The binder covers a surface of the Granulicatella cell division protein ZapA where an exposed strand runs beside a largely hydrophobic patch formed by helices. It pairs one of its own strands with the target's and lays its helix on the patch, while its loops reach the polar rim.

Target sequence: MSQKKQRYRANIAGKTYTILGTKSHQHMHSVIKLLNEQWNELSEVAKECSNEEKAILLAINAVSLQLEKQEQLMMLEEENQQLKKNVPHHRGSKRQSIALERKEQFEKQFAEQEDLWRK

Starting minibinder, 72 residues: NSPTLTINAHLERFKDEDDEDDDDEPPLWLVASGTITNPDGSTVEGDDWYVALDDGEADPAMAFLIAIMLMQ

Here is the predicted structure of the unmutated complex.
Amino acid sequence: MSQKKQRYRANIAGKTYTILGTKSHQHMHSVIKLLNEQWNELSEVAKECSNEEKAILLAINAVSLQLEKQEQLMMLEEENQQLKKNVPHHRGSKRQSIALERKEQFEKQFAEQEDLWRK
Amino acid sequence: NSPTLTINAHLERFKDEDDEDDDDEPPLWLVASGTITNPDGSTVEGDDWYVALDDGEADPAMAFLIAIMLMQ
Repeated sequence: MSQKKQRYRANIAGKTYTILGTKSHQHMHSVIKLLNEQWNELSEVAKECSNEEKAILLAINAVSLQLEKQEQLMMLEEENQQLKKNVPHHRGSKRQSIALERKEQFEKQFAEQEDLWRK
Repeated sequence: NSPTLTINAHLERFKDEDDEDDDDEPPLWLVASGTITNPDGSTVEGDDWYVALDDGEADPAMAFLIAIMLMQ
């Protein structure tokens, strides 16, 4: 009971869902907005797909991104540990900034891949 | 090699204390969480998420997608 669950009501793809979780309302608003944007975009490209097929495609994309971010996290953690052994903390923060920029570039490339579904 | 994701999901009926319909059968919930397994065997456990399936027009496939997006 260390975290209080909150109730969210969200309109997703034209239907209302009730969700329980421990995240902030701001976080939930961002997730629901992103999901609806992706759903609308996919629906325009793949009008012949069922709702189930579209949901599976978006879920695959989300899981793939989650796993790629986990790989990046492991690489950043290893780099941080190496920097702590060799040098003072000052250099570690600069390398973390560079790694964050690479992460953002990767996310932009992944968003561009959504256009591949039109082909 | 690469991390993997295990999705843990089950269905559960329970009444949230904020529910107003005490006389009816409790709502059905999709309860889901993710477990990431790193190549060294260590794991990262996610929190549970609950998506109501008896809330009128709920679509099970969409509920699954919502749970996946929330695990991010």

All structures and binding effects described here, however plausible, are computed rather than measured. Residues belong to the binder unless marked as the target's or ZapA's. Each candidate is built on the current lead, initially the starting design.

## Candidate 1: positions 55 and 71

Following p.Asp55Asn and p.Met71Tyr, predicted affinity decreases relative to the starting design. Loop residue 55 loses its hydrogen bond to target Thr18. On the helix, Tyr71 rests against target Gln66, which methionine only grazed, but Leu5 loses that same partner. Either mutation could be responsible, and neither is kept.

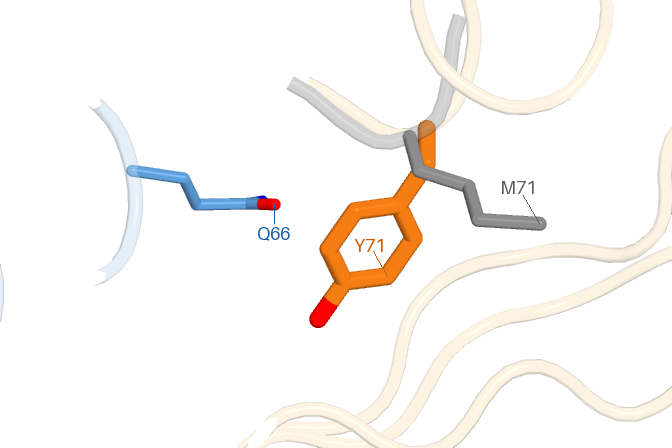
The p.Met71Tyr site, with the old side chain in gray, the new one in orange and target Gln66 in blue. Each close-up shows one of several predicted models, with close polar atoms joined by dashes; only those that persist from model to model count as bonds in the text.

## Candidate 2: positions 52 and 72

The p.Ala52Arg and p.Gln72Thr changes seem to help predicted binding. Arg52 preserves the strand's backbone hydrogen bond to target Thr18 but puts a positive charge near target Arg7. Terminal Thr72 still lies against target Ala62 and Gln66, without glutamine's hydrogen bonds. These contacts do not explain the gain. Both mutations enter the current lead.

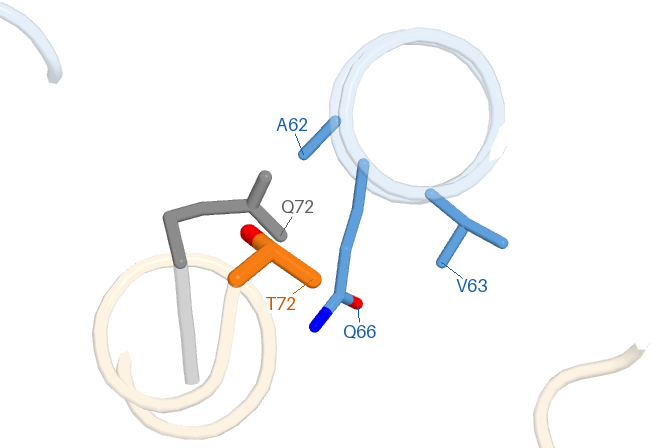
The p.Gln72Thr site with target Ala62, Val63 and Gln66.

## Candidate 3: position 62

The mutation p.Met62Ile is a predicted gain for binding. This helix position touches target Ile12, Tyr17 and Trp39 before and after, and nearby Asp59 gains a hydrogen bond to target Asn51. The compact, less flexible isoleucine may fit this aromatic site more neatly. It is carried forward.

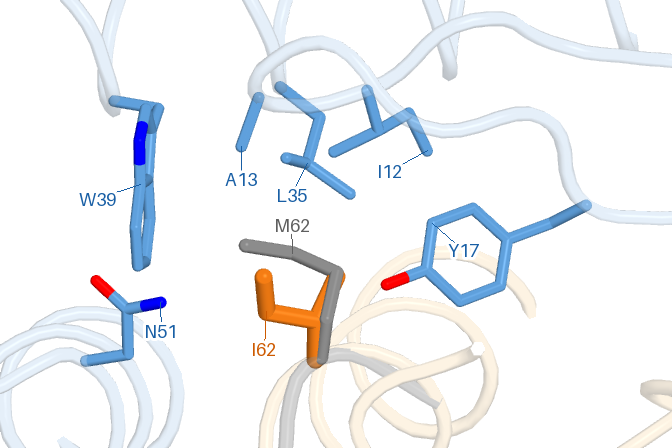
The p.Met62Ile site with target Ile12, Tyr17, Trp39 and Asn51.

## Candidate 4: position 63

Carrying p.Ala63Gln, the binder is greatly impaired in modelled binding relative to the current lead. Glutamine reaches from the helix onto target Tyr17, which alanine hardly meets, but Met69 and Leu70 lose target Leu34 and Val31, respectively. The added bulk may shift the helix, and Ala63 stays.

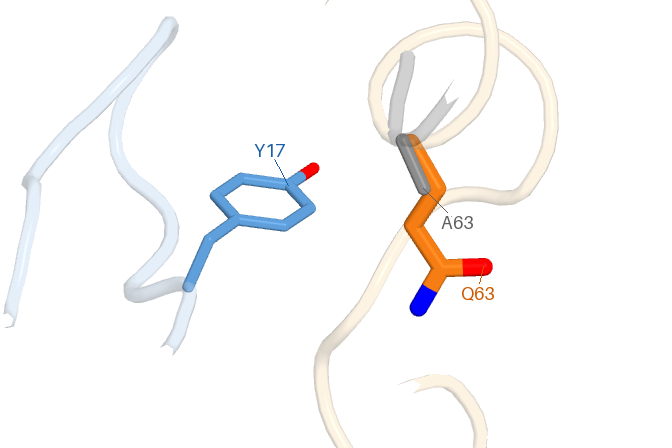
The p.Ala63Gln site with target Tyr17.

## Candidate 5: positions 2 and 48

With p.Ser2Leu and p.Asp48Thr, computed affinity rises above that of the current lead. Both loop positions remain peripheral, residue 2 brushing target Glu71 and residue 48 target Leu20 and Gly21. Elsewhere, Asp55 gains a salt bridge to target Arg9, while hydrogen bonds to target Thr22 and Lys15 disappear. The benefit may be indirect, and both mutations are retained.

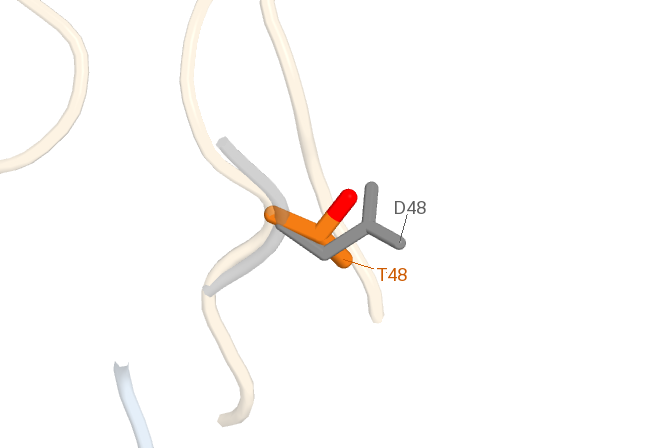
The p.Asp48Thr site, with no target residue near enough to draw.

## Candidate 6: positions 53 and 62

The p.Leu53Ala and p.Ile62Met changes seem to hurt predicted binding. Loop residue 53 has no lasting target contact in either form, and methionine meets target Tyr17 and Trp39 as isoleucine does. However, Asp55 loses its salt bridge, and Asp59 its hydrogen bonds to target Tyr17 and Asn51. The result fits the earlier preference for isoleucine, though either mutation may contribute. Both are dropped.

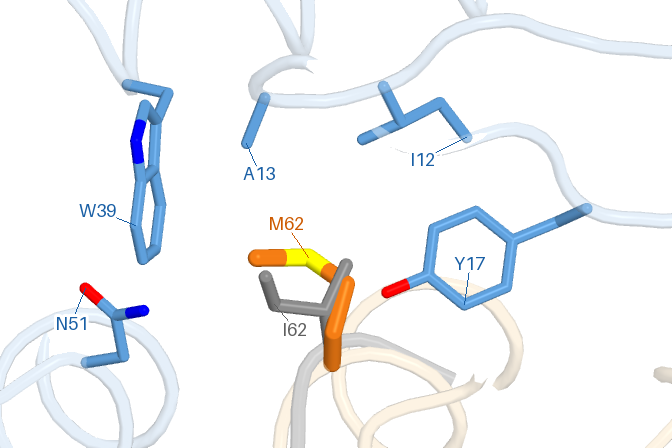
The p.Ile62Met site with target Tyr17, Trp39 and Asn51.

## Candidate 7: positions 57 and 62

Together, p.Glu57Ser and p.Ile62Leu are a predicted loss for binding. Ser57 turns a marginal loop contact into a hydrogen bond with the backbone of target Thr16, and Leu62 touches target Ala13 as well as Tyr17 and Trp39. Loss of the Asp55 bridge to target Arg9 may outweigh these additions. The current lead stands.

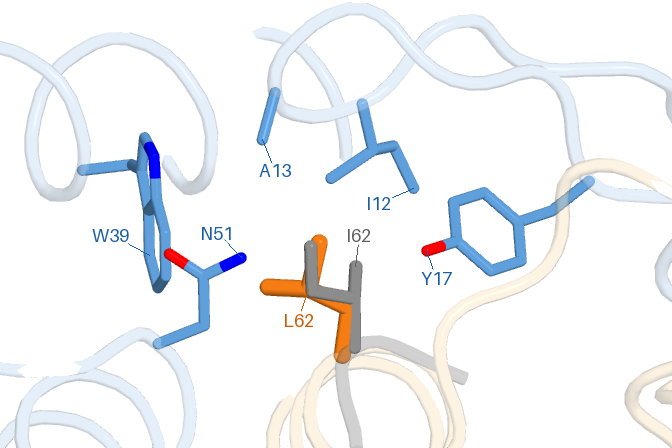
The p.Ile62Leu site with target Ala13, Tyr17 and Trp39.

## Candidate 8: positions 51 and 69

Carrying p.Val51Lys and p.Met69Tyr, the binder is expected to bind far less well than the current lead. On the strand, Lys51 leans on target Tyr17, which valine only skimmed. Tyr69 keeps target Leu35, trades target Leu34 for Leu58 and Ala62, and hydrogen-bonds to target Gln38. The Asp55 bridge is lost. A charge beside the hydrophobic patch or a bulky ring within it could be costly, and neither is adopted.

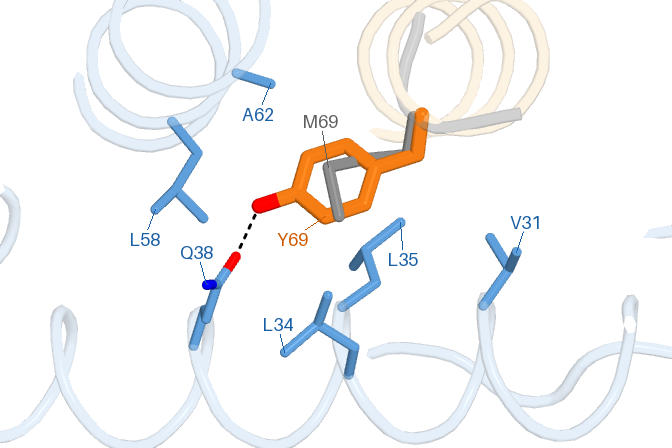
The p.Met69Tyr site with target Leu34, Leu35, Gln38, Leu58 and Ala62.

## Candidate 9: positions 57 and 66

After p.Glu57Met and p.Ile66Leu, modelled affinity falls below that of the current lead. Residue 57 stays at the fringe, near target Lys15. In the helix, Leu66 retains target Ile12 and Ile19 but exchanges target Tyr17 for Leu35, and Asp55 again loses its bridge. Branching may matter at 66, although the paired mutation leaves this uncertain. Both are discarded.

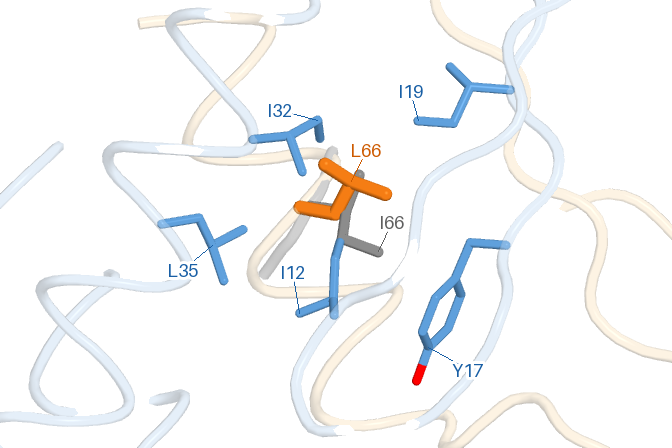
The p.Ile66Leu site with target Ile12, Tyr17, Ile19 and Leu35.

## Candidate 10: position 53

On its own, p.Leu53Ala seems to hurt computed binding. Neither side chain steadily touches ZapA, yet the bridge from Asp55 to target Arg9 disappears. Leucine may support the loop that presents Asp55, and it stays. This mutation could therefore account for some or all of the loss in candidate 6.

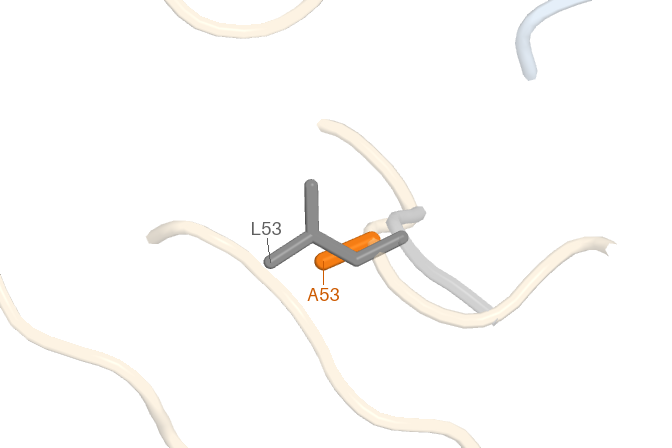
The p.Leu53Ala site, with no target residue near enough to draw.

## Candidate 11: positions 5 and 65

The pair p.Leu5Val and p.Leu65Phe is a large predicted loss for binding. Strand residue 5 switches from target Val63 to Leu67. Mid-helix, Phe65 keeps target Leu35, Trp39, Ala55 and Leu58 but loses target Ala59, and Asn38, Leu70 and Thr72 also shed contacts. The ring may be too large for this site, though valine could share the blame. Neither is kept.

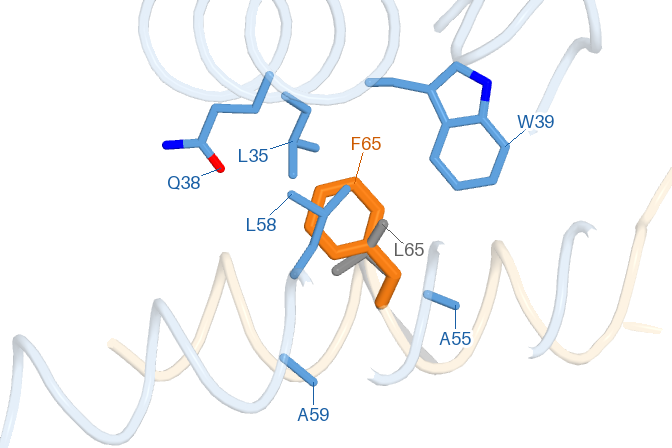
The p.Leu65Phe site with target Leu35, Trp39, Ala55, Leu58 and Ala59.

## Candidate 12: position 59

With p.Asp59Tyr, the binder is severely impaired in predicted binding against the current lead. From its loop, aspartate forms a salt bridge with target Lys15, a backbone hydrogen bond with target Tyr17 and a hydrogen bond with target Asn51. Tyrosine merely rests on that lysine, and the Asp55 bridge goes too. This polar site appears to suit a small acid, so Asp59 remains.

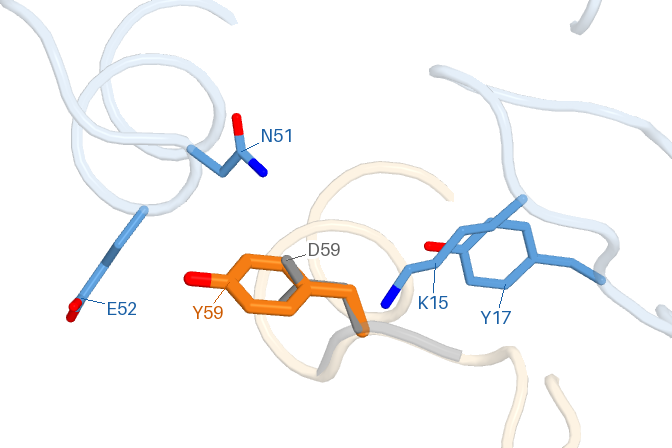
The p.Asp59Tyr site with target Lys15, Tyr17, Asn51 and Glu52.

## Candidate 13: positions 51 and 55

Following p.Val51Phe and p.Asp55Glu, expected affinity drops far below that of the current lead. Phe51 settles on target Ile19, while Ile66 loses that partner and Met69 loses target Leu34. Glu55 keeps the charge but hydrogen-bonds to target Thr18 instead of pairing with target Arg9. Crowding by the ring and the acid's longer reach are both plausible causes. The pair is dropped.

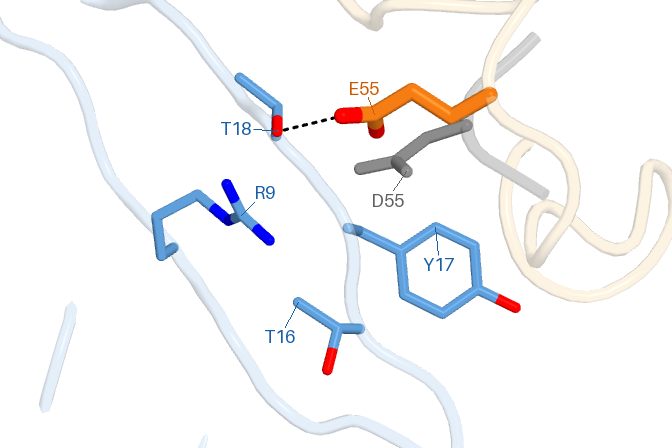
The p.Asp55Glu site with target Arg9, Thr16, Tyr17 and Thr18.

## Candidate 14: positions 65 and 72

The p.Leu65Phe and p.Thr72Phe changes appear to weaken modelled binding. Phe65 again loses target Ala59, while Phe72 covers target Ala62, Val63 and Gln66 just as threonine does. The repeated setback suggests that leucine fits better at 65, although phenylalanine is not tested alone. The current lead is unchanged.

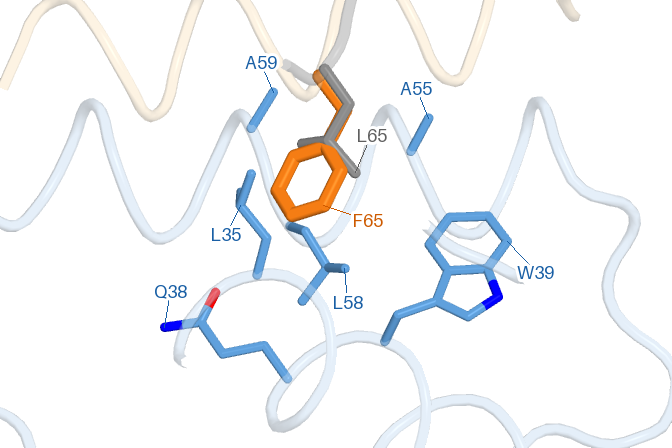
The p.Leu65Phe site with target Leu35, Trp39, Leu58 and Ala59.

## Candidate 15: position 63

The mutation p.Ala63Gly is a computed loss for binding. Both residues only graze target Tyr17, so the contacts offer no explanation. Glycine may destabilize the helix, whereas alanine would support it without the bulk of glutamine. Ala63 is retained.

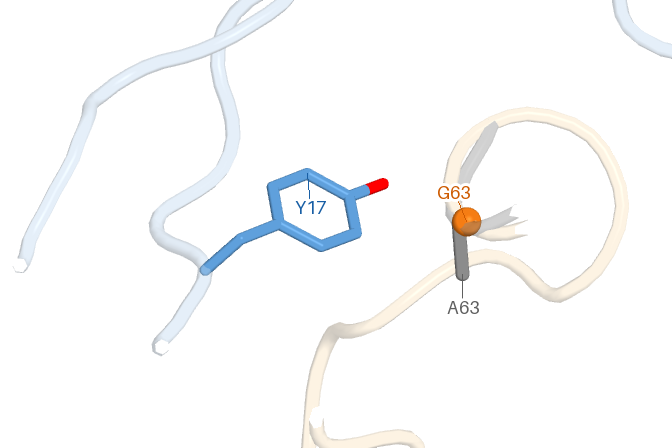
The p.Ala63Gly site with target Tyr17.

## Candidate 16: positions 2 and 72

Carrying p.Leu2Lys and p.Thr72Ile, the binder is weaker in predicted binding than the current lead. Lys2 makes fuller contact with target Glu71, but without a salt bridge. Ile72 holds target Ala62 and Gln66 and gives up target Val63, so greater hydrophobicity brings no new partner. The two effects cannot be separated, and neither mutation is kept.

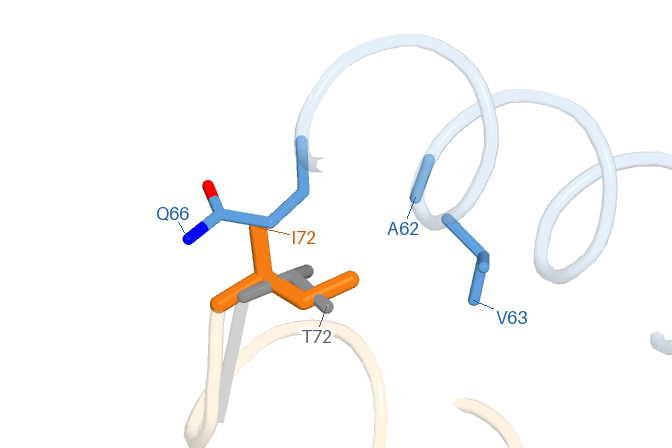
The p.Thr72Ile site with target Ala62, Val63 and Gln66.

## Candidate 17: positions 59 and 68

After p.Asp59Trp and p.Ile68Val, predicted affinity decreases sharply from that of the current lead. Trp59 lies against target Asn51 and Glu52 with none of aspartate's polar bonds, and the shorter Val68 on the helix no longer reaches target Ala59. The Asp55 bridge is also lost. The result echoes tyrosine at 59, though valine may add to the cost. Both are discarded.

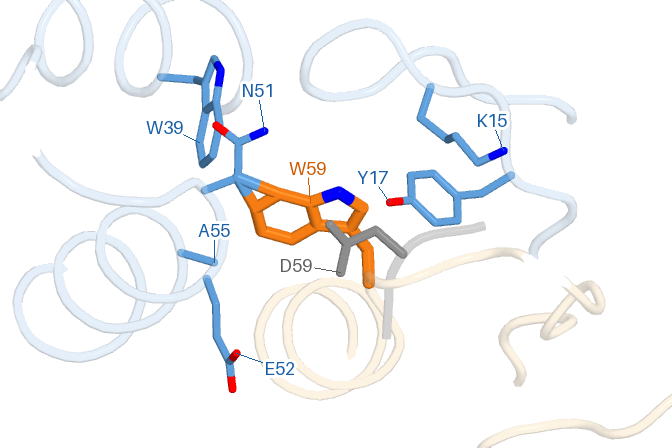
The p.Asp59Trp site with target Lys15, Tyr17, Asn51 and Glu52.

## Candidate 18: positions 3 and 71

The p.Pro3Ala and p.Met71Lys changes seem to hurt computed binding badly. Ala3 keeps target Gln70 but loses target Glu71, while Lys71, like methionine, scarcely meets target Gln66. Such modest contact changes do not explain so large an effect; a looser N-terminal loop or the new charge might. Neither is adopted.

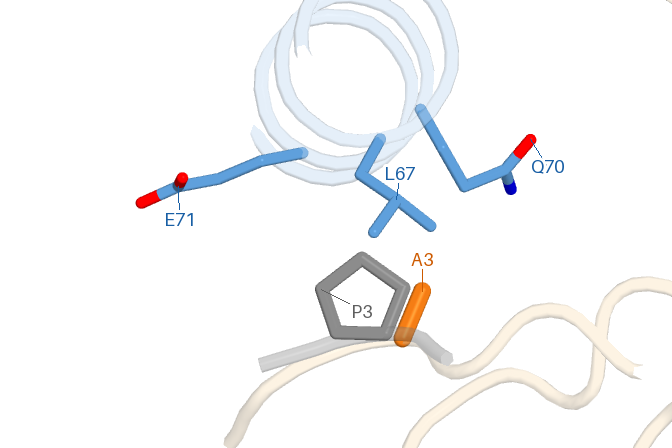
The p.Pro3Ala site with target Leu67, Gln70 and Glu71.

## The resulting design

Candidate 5 is the best overall and is predicted to bind far better than the start. It carries p.Ser2Leu, p.Asp48Thr, p.Ala52Arg, p.Met62Ile and p.Gln72Thr.

Final sequence: NLPTLTINAHLERFKDEDDEDDDDEPPLWLVASGTITNPDGSTVEGDTWYVRLDDGEADPAIAFLIAIMLMT

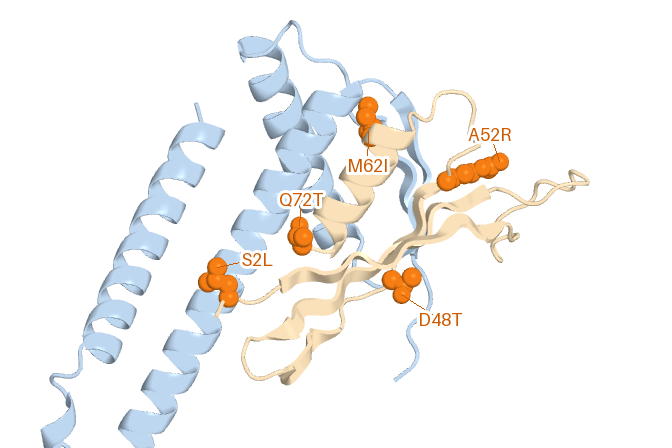
The whole final complex, with the target in pale blue, the binder in pale orange and side chains that differ from the start as orange spheres.

## What ZapA wants from a binder

The predictions favor a helix with medium-sized, nonaromatic hydrophobic side chains. Ile62 meets target Tyr17 and Trp39, Leu65 sits among target Leu35, Trp39, Ala55, Leu58 and Ala59, and Ile66 covers target Ile12, Tyr17 and Ile19. Ile68, Met69 and Leu70 extend this face. Single mutations support isoleucine over methionine at 62 and alanine at 63; the other helix preferences rest on paired mutations or contacts alone.

Alongside, Tyr50 and Arg52 pair through their backbones with target Leu20 and Thr18, flanked by the aromatic Phe14, Trp29 and Trp49. At the rim, the models favor short acids, with Asp59 facing target Lys15 and Asn51, and Asp55 facing target Arg9, perhaps supported by Leu53. The Asp55 bridge is missing from many, but not all, of the later candidates predicted to bind less well.

The predictions argue against aromatics at 59, glutamine or glycine at 63 and trimming Leu53 to alanine. More tentatively, they disfavor larger residues at 51, rings at 65 or 69 and replacing Pro3 with alanine. They favor preserving the fit of the helix and the polar bonds around it over adding bulk to reach new contacts.